Designing a nanobody against a DUF2116 family Zn-ribbon protein

A surface that mixes charged, amide and hydrophobic side chains poses a problem: a binder must cover the greasy patches while giving the polar groups partners to replace water. Such a site spans strands, loops and a helix of this target, a DUF2116 family Zn-ribbon domain-containing protein from unclassified Bacteroidota. All structures and binding changes here are computed, and none has been checked by measurement.

Target sequence: MKERKCLECSEVIYGRSDKKFCSDQCRNTFNNRTNSISNTYIRKVNYIIRKNRKILEESLENSEKDAIRINRKKLIDKGFNFDYYTNIYKTQNNKYYYFSYEYGFTKIDDEYYTVVLRREYLNE

Starting nanobody: QVQLVESGGGLVQAGASLRLSCAASGSAFSSFGSTWGWYRQAPGKQRELVAAIDTGSDSTNYADSVKGRFTISRDRAKNMVYLQMNSLKPEDTAVYYCNFEYLRRRRFRDSWGQGTQVTVSS

Co-folded model of the target and the binder:
């Protein structure tokens, strides 16, 4: 026969049988430690992709243009990360677009990229 | 909508050359995000990409079966694309289709020509 113990600090718990922690502090510490490594990586990747999306959105501004050209240096200066995206769209003619959600980019040459908004992606 | 008009097909002997042309008409085009493609379809086979050219970079790609024999090119001022076909073989016999892929209203869209027959006799 043994008393119930806090999952974080191992001290004896008093009270209801469904109580797993002796305090809110212990519950928060346990949850933070259990999730911290995996969630940290996921959050870092999400931040990169969200930043990329914001940069592409701003490059198109509030225009009805179908596509725009932007200088690679300008993307780099804004902190754009070319290695992260949510998906790739391969066109019929074997051109690859790299999307951060609804905004995508493709290389023109060493100096320029095309930026697009794809409504089809949003309308699933 | 973009309309495509093809020309230049015909019957030739093996080893001959032929030049296909495709003219685009209709709406004004954005050069960003657009590509030209030539496709072919032989009887009983699926349509296949033969050559493509990107309107922004002029970068090209080719099917392995035509590398070194076929050349895609375009005239920016006239909105035309060409396929120069050299050293033709009987296996090049097919209907050839021009394709133009573009963005309009935030959607990838394409247009196809009517097709032109190329027949290479042995």
């Amino acid at each position: 026969m043994k008393e119930r113990k806090c999952l974080e600090c191992s001290e004896v718990i008093y009270g209801r049988s469904d109580k797993k922690f002796c305090s809110d502090q212990c519950r928060n510490t346990f949850n933070n430690r259990t999730n911290s490594i995996s969630n940290t990586y996921i959050r870092k990747v999400n931040y990169i992709i969200r930043k990329n999306r914001k940069i592409l959105e701003e490059s198109l501004e509030n225009s009805e243009k179908d596509a725009i050209r932007i200088n690679r240096k300008k993307l780099i200066d804004k902190g754009f990360n070319f290695d992260y995206y949510t998906n790739i769209y391969k066109t019929q003619n074997n051109k690859y677009y790299y999307f951060s959600y609804e905004y995508g980019f493709t290389k023109i040459d060493d100096e320029y990229y095309t930026v697009v908004l794809r409504r089809e992606y949003l309308n699933e | 909508q973009v309309q495509l008009v093809e020309s230049g097909g015909g019957l030739v002997q093996a080893g001959a050359s032929l030049r296909l042309s495709c003219a685009a008409s209709g709406s004004a085009f954005s050069s960003f995000g657009s590509t030209w493609g030539w496709y072919r379809q032989a009887p009983g086979k699926q349509r296949e990409l033969v050559a493509a050219i990107d309107t922004g970079s002029d970068s090209t790609n080719y099917a392995d079966s035509v590398k070194g024999r076929f050349t895609i090119s375009r005239d920016r001022a006239k909105n035309m694309v060409y396929l120069q076909m050299n050293s033709l073989k009987p296996e090049d016999t097919a209907v050839y289709y021009c394709n133009f892929e573009y963005l309009r209203r935030r959607r990838f869209r394409d247009s196809w020509g009517q097709g032109t027959q190329v027949t290479v006799s042995s």

Numbering runs sequentially along each chain rather than by an antibody scheme. Substitutions are always in the binder, and each trial is compared with the baseline, the best design so far.

What happens with G33R in CDR1 plus R106H and F108W in CDR3? Predicted affinity falls steeply. The backbone of G33 hydrogen-bonds to target Y97, R106 lies against target L117 and R119, and F108 nestles among target Y89, T91, Y97 and R118. Added bulk at 33 or 108 may not fit, but no reliable pose emerges to show it.

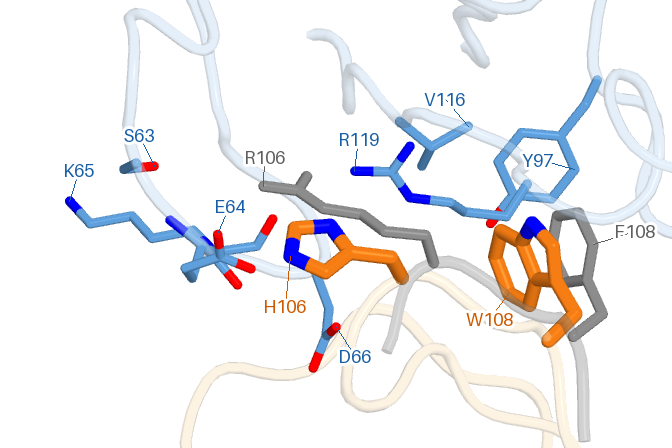
R106H and F108W overlaid on the baseline pose near target D66, Y97 and R119, with old side chains gray, new ones orange and target residues blue. Throughout, dashed lines are the polar contacts of just the one model drawn; the text counts only contacts that most of the models share.

How do E101H, L103H and R104S in CDR3 fare? They come out behind in the prediction. E101 hydrogen-bonds to target T91 and the Q92 backbone, L103 covers target V116, and R104 only grazes target D66. Histidines may replace the carboxylate and the hydrophobic contact poorly, though the variant's placement is uncertain.

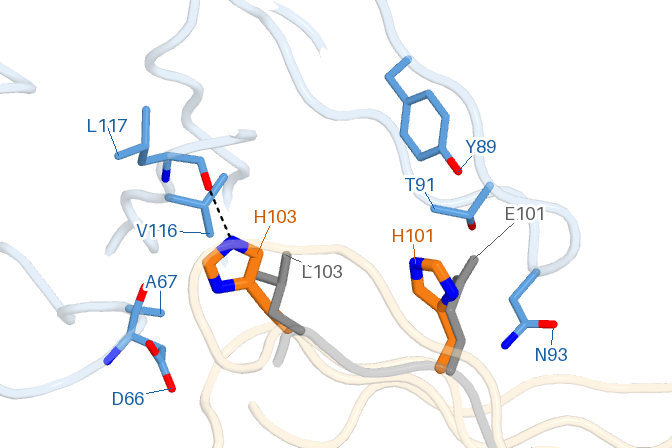
L103H and E101H near target T91, N93 and V116.

What about T35Y and G37N in CDR1, with R106E? The calculation strongly disfavors them, and yields no trustworthy pose. T35 hydrogen-bonds to target N93, which G37 brushes, so larger residues could crowd it. R106E also reverses a charge near target D66.

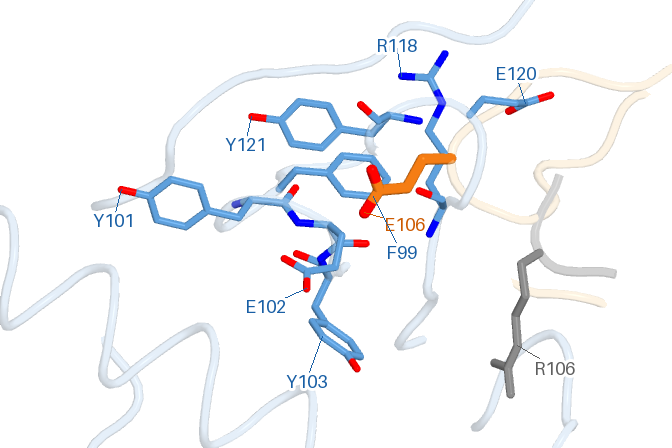
R106E overlaid on the baseline pose, with target R118 and E120.

What do F32Y in CDR1 and N99L and L103D in CDR3 do together? They are predicted to destabilize the complex greatly. F32 rests on target R69, and N99 hydrogen-bonds to target N93. Leucine's side chain cannot make that bond, and aspartate is a poor partner for target V116, but without a dependable pose these remain guesses.

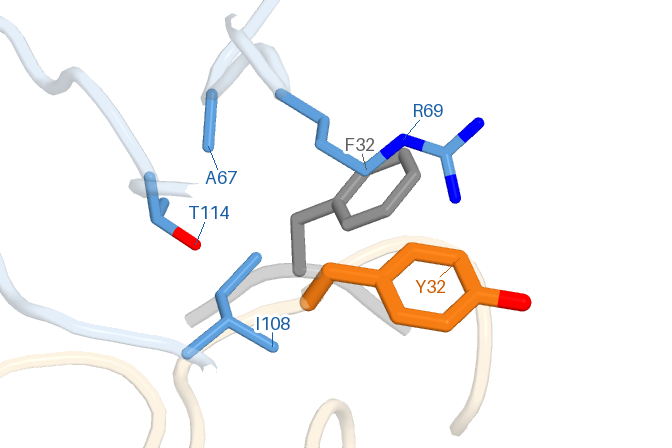
F32Y overlaid on the baseline pose near target R69 and I108.

What if F32Y accompanies D58R in CDR2 and R106G? Predicted affinity rises sharply, and all three enter the baseline. Y32 keeps the contact with target R69 and adds target I108. Position 58 has no lasting contact before or after. G106 gives up arginine's packing but retains the backbone hydrogen bonds to target D66 and R119, suggesting that the main chain matters most here. No substitution can be credited individually.

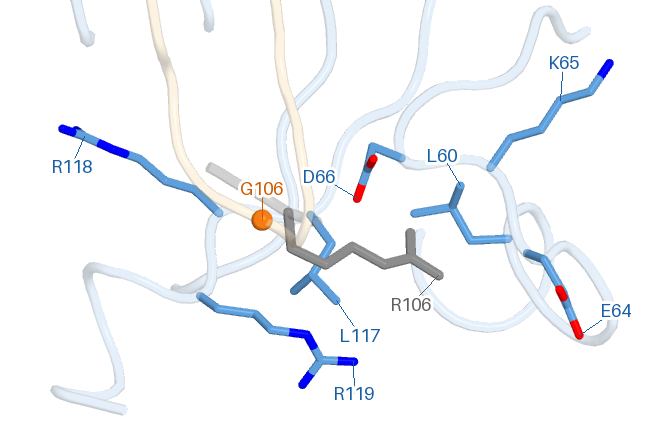
R106G beside target D66, L117 and R119.

How does this baseline respond to T35L and W36Q in CDR1, plus G106Y? The set is predicted to be very harmful, with no credible pose. Leucine removes the hydroxyl beside target N93, and tyrosine may crowd the backbone pairing at 106. W36 scarcely meets the target, but may support the nanobody's fold.

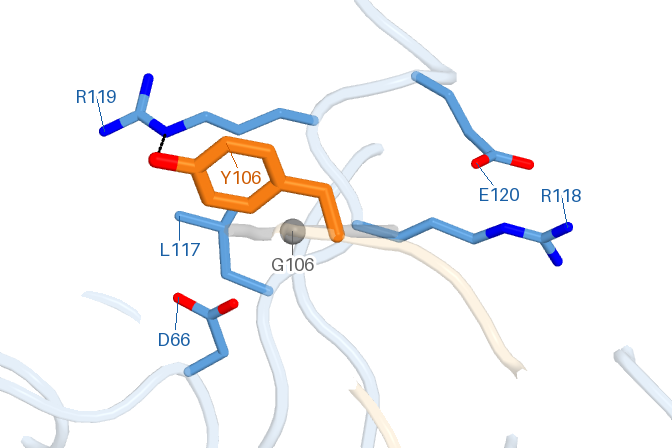
G106Y near target D66, R119 and E120.

What follows from T35V, E101Y and R104Y? This variant comes out far behind in the prediction. V35 still touches target N93 but loses the hydrogen bonds to it. Y101 trades bonds to target T91 and Q92 for one to Y89, and Y104 finds no regular partner. Framework Y39 also lets go of target Q92, so a disrupted polar network is a plausible cause.

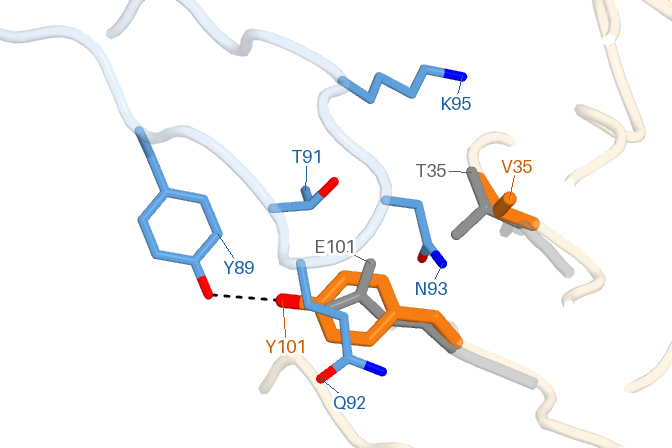
E101Y and T35V around target Y89, T91, Q92 and N93.

What is the effect of Y32W, D54E in CDR2, and R104G? They are heavily disfavored by the calculation. The substituted positions explain little: W32 adds target I68, E54 preserves the salt bridge to target K95, and G104 loses only a glancing contact. The cost may lie elsewhere, as T35 loses a hydrogen bond to target N93 and R105 its backbone bond to target D66.

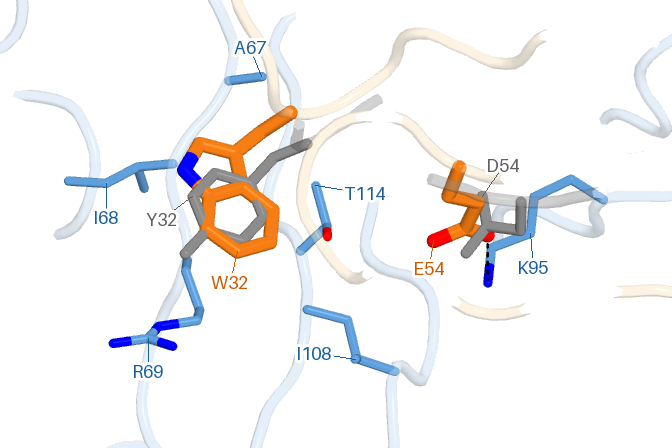
Y32W and D54E near target I68, R69, K95 and I108.

What does R107E in CDR3 do alone? Predicted affinity falls. R107 lies against target E120 and hydrogen-bonds to the target E124 backbone, whereas E107 holds neither contact. These acidic neighbors probably repel another carboxylate.

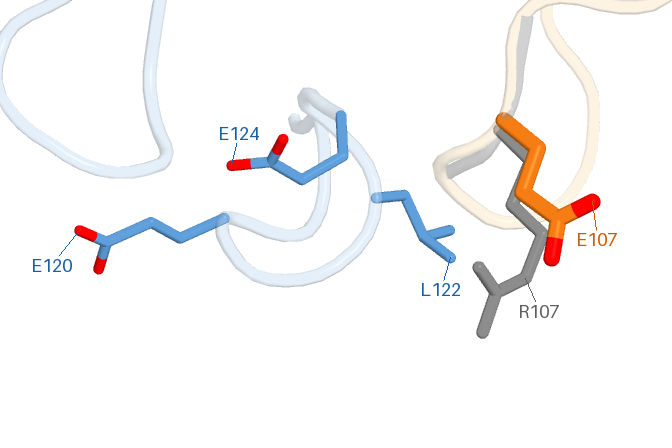
R107E near target E120 and E124.

And F29S in CDR1? It is predicted to be harmless, with no real gain, and is not kept. Neither side chain engages the target consistently, which fits the result.

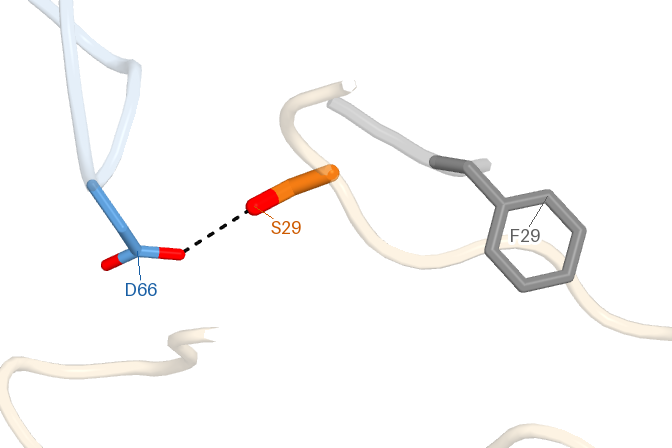
F29S and target D66, with the old binder overlaid on the new pose.

How does R107Y compare? Predicted affinity is about level, so the baseline stays. Tyrosine lies against target R119 and E120 but drops the bond to target E124. A neutral ring apparently serves as well here as a positive charge.

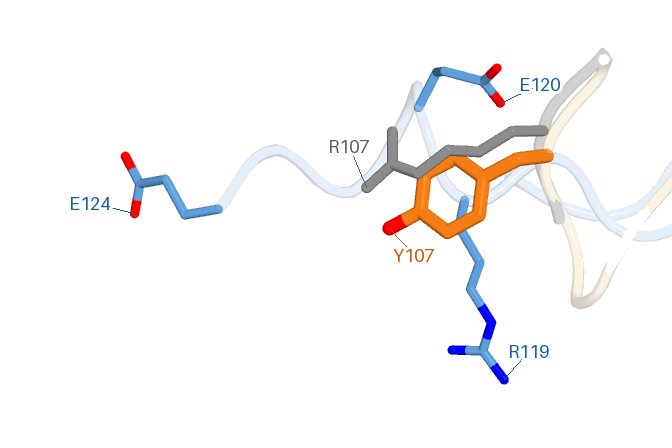
R107Y beside target R119, E120 and E124.

What if R107Y joins S34L and T35S in CDR1? The combination is favored by the calculation and becomes the baseline. Position 34 shifts its faint contact from target K95 to Y97 and T114. S35 packs less than threonine but keeps a hydrogen bond to target N93, and Y107 meets target E120 and E124. Nearby, Y32 leaves target R69 and gains K65, while the G56 backbone bonds to R69. Since R107Y alone changed little, the CDR1 substitutions probably contribute.

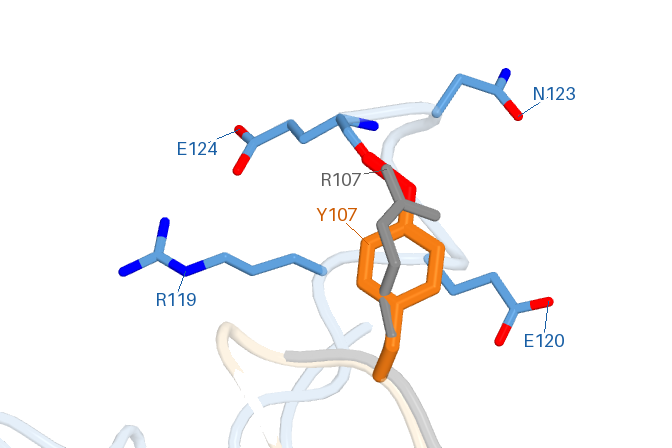
R107Y with target R119, E120, N123 and E124.

What comes of D54N and S57G in CDR2, with G106D? Predicted affinity drops a long way, and the pose shifts. N54 cannot form the salt bridge to target K95, and G57 loses serine's hold on target I108 and D109. D106 gains a salt bridge to target R119 but sits near the like charge of target D66. The loosened CDR2 and that repulsion may outweigh the gain.

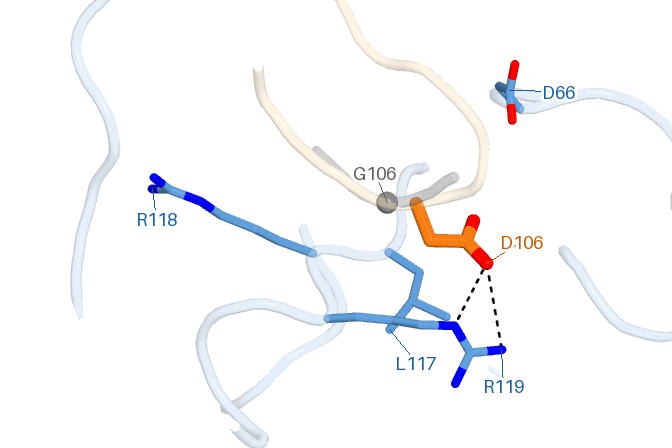
G106D near target D66, L117 and R119.

What does L103K do by itself? It is predicted to destabilize the complex. Leucine touches target D66 and V116, while lysine keeps V116, loses D66 and hydrogen-bonds to the target L117 backbone. Y32 also loses target K65 and I68. A compact hydrophobic side chain seems to suit this spot better than a flexible, charged one.

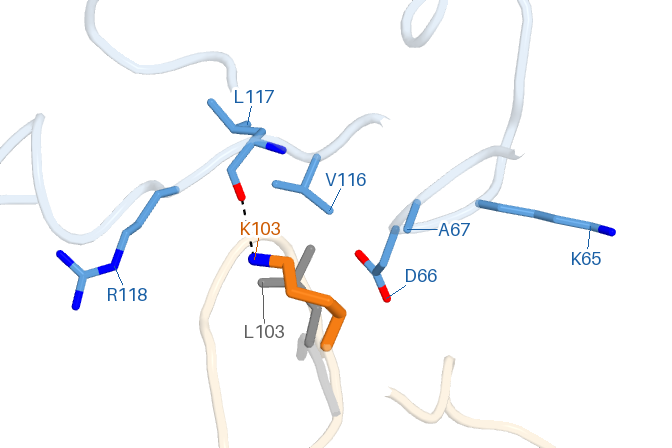
L103K among target D66, V116 and L117.

How do D54Q, G56E in CDR2, and E101R fare? The calculation puts them far behind, in a shifted pose. E56 forms salt bridges to target R69 and K95, but Q54 loses its own to K95. R101 bonds to target Y89 instead of T91 and Q92, and S35 loses its bond to target N93. The new ion pairs apparently cannot make up for the displaced contacts.

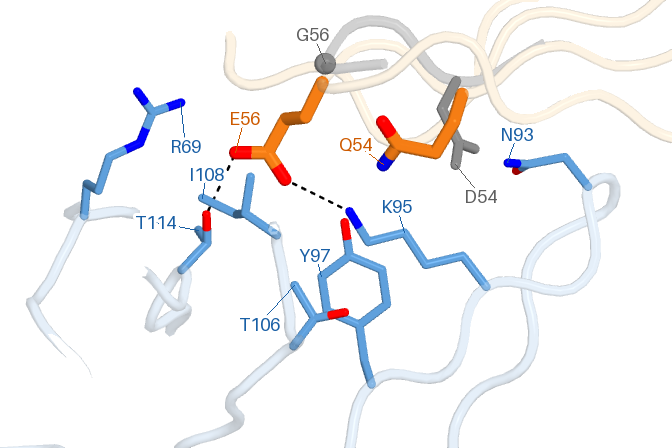
G56E and D54Q near target R69, N93 and K95, with the old binder overlaid on the new pose.

What about D110N in CDR3? It is predicted to be helpful and joins the baseline. Both side chains rest on target Q92, so the direct contact does not explain the gain. Y39 now packs against Q92 and hydrogen-bonds to its side chain, and the S31 backbone bonds to target K65. Removing a charge may make this area easier to bury.

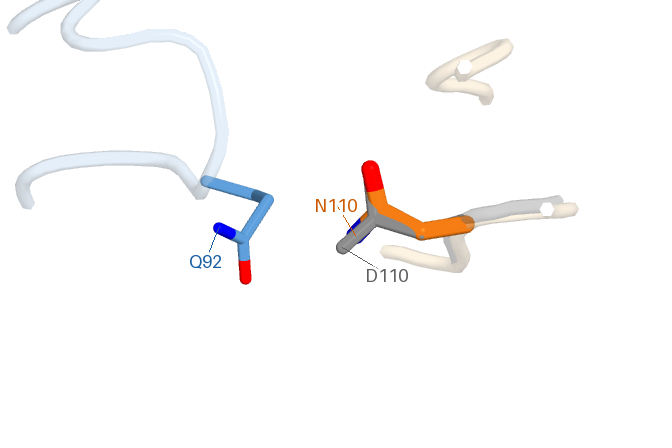
D110N beside target Q92.

What happens with Y32T? It is disfavored by the calculation. Tyrosine spreads across target K65, A67 and I68, whereas threonine merely skims target D66, probably because it is too short. S31 and S57 lose target contacts as well.

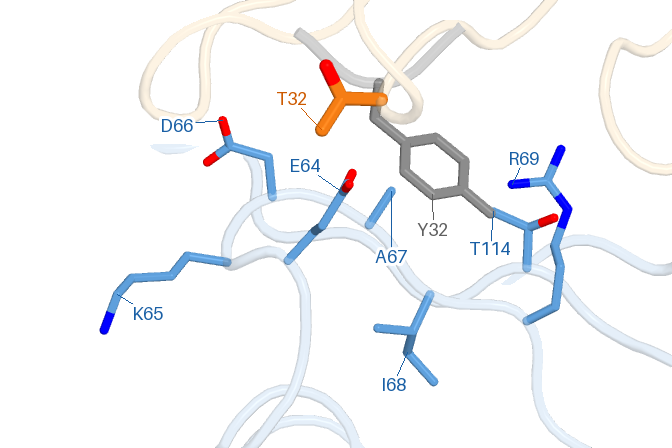
Y32T near target K65, D66, A67 and I68.

The best design overall carries F32Y, S34L, T35S, D58R, R106G, R107Y and D110N. It comes out far ahead of the start in the prediction, with a confidently modelled interface.

Final nanobody: QVQLVESGGGLVQAGASLRLSCAASGSAFSSYGLSWGWYRQAPGKQRELVAAIDTGSRSTNYADSVKGRFTISRDRAKNMVYLQMNSLKPEDTAVYYCNFEYLRRGYFRNSWGQGTQVTVSS

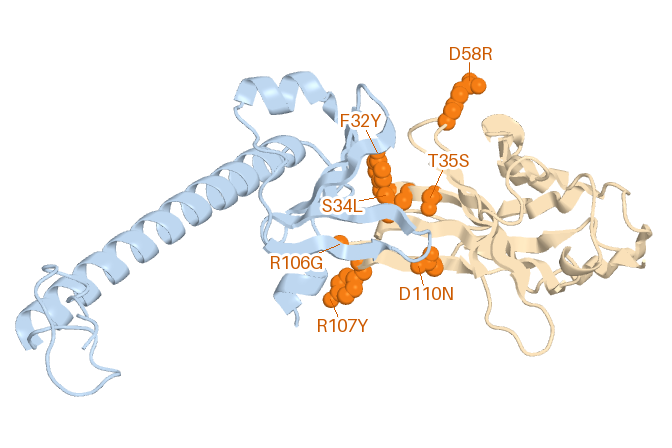
The final complex, with the target pale blue, the binder pale orange and side chains that differ from the start as orange spheres.

The predictions favor a binder that surrounds target T91, Q92 and N93 with hydrogen-bonding partners: a small hydroxyl residue at 35, plus Y39, N99 and E101, with neutral N110 alongside. They favor tyrosine at 32 and leucine at 103. The best design also retains D54 against target K95, S57 at target I108, F108 on the patch around target Y89 and Y97, and G106 for backbone pairing with target D66 and R119. Position 107 accepts arginine or tyrosine beside target E120.

Single substitutions argue against glutamate at 107, lysine at 103 and threonine at 32. Bulky or nonpolar residues at 35 and replacements for D54 or E101 also look best avoided, though that evidence comes only from combined changes.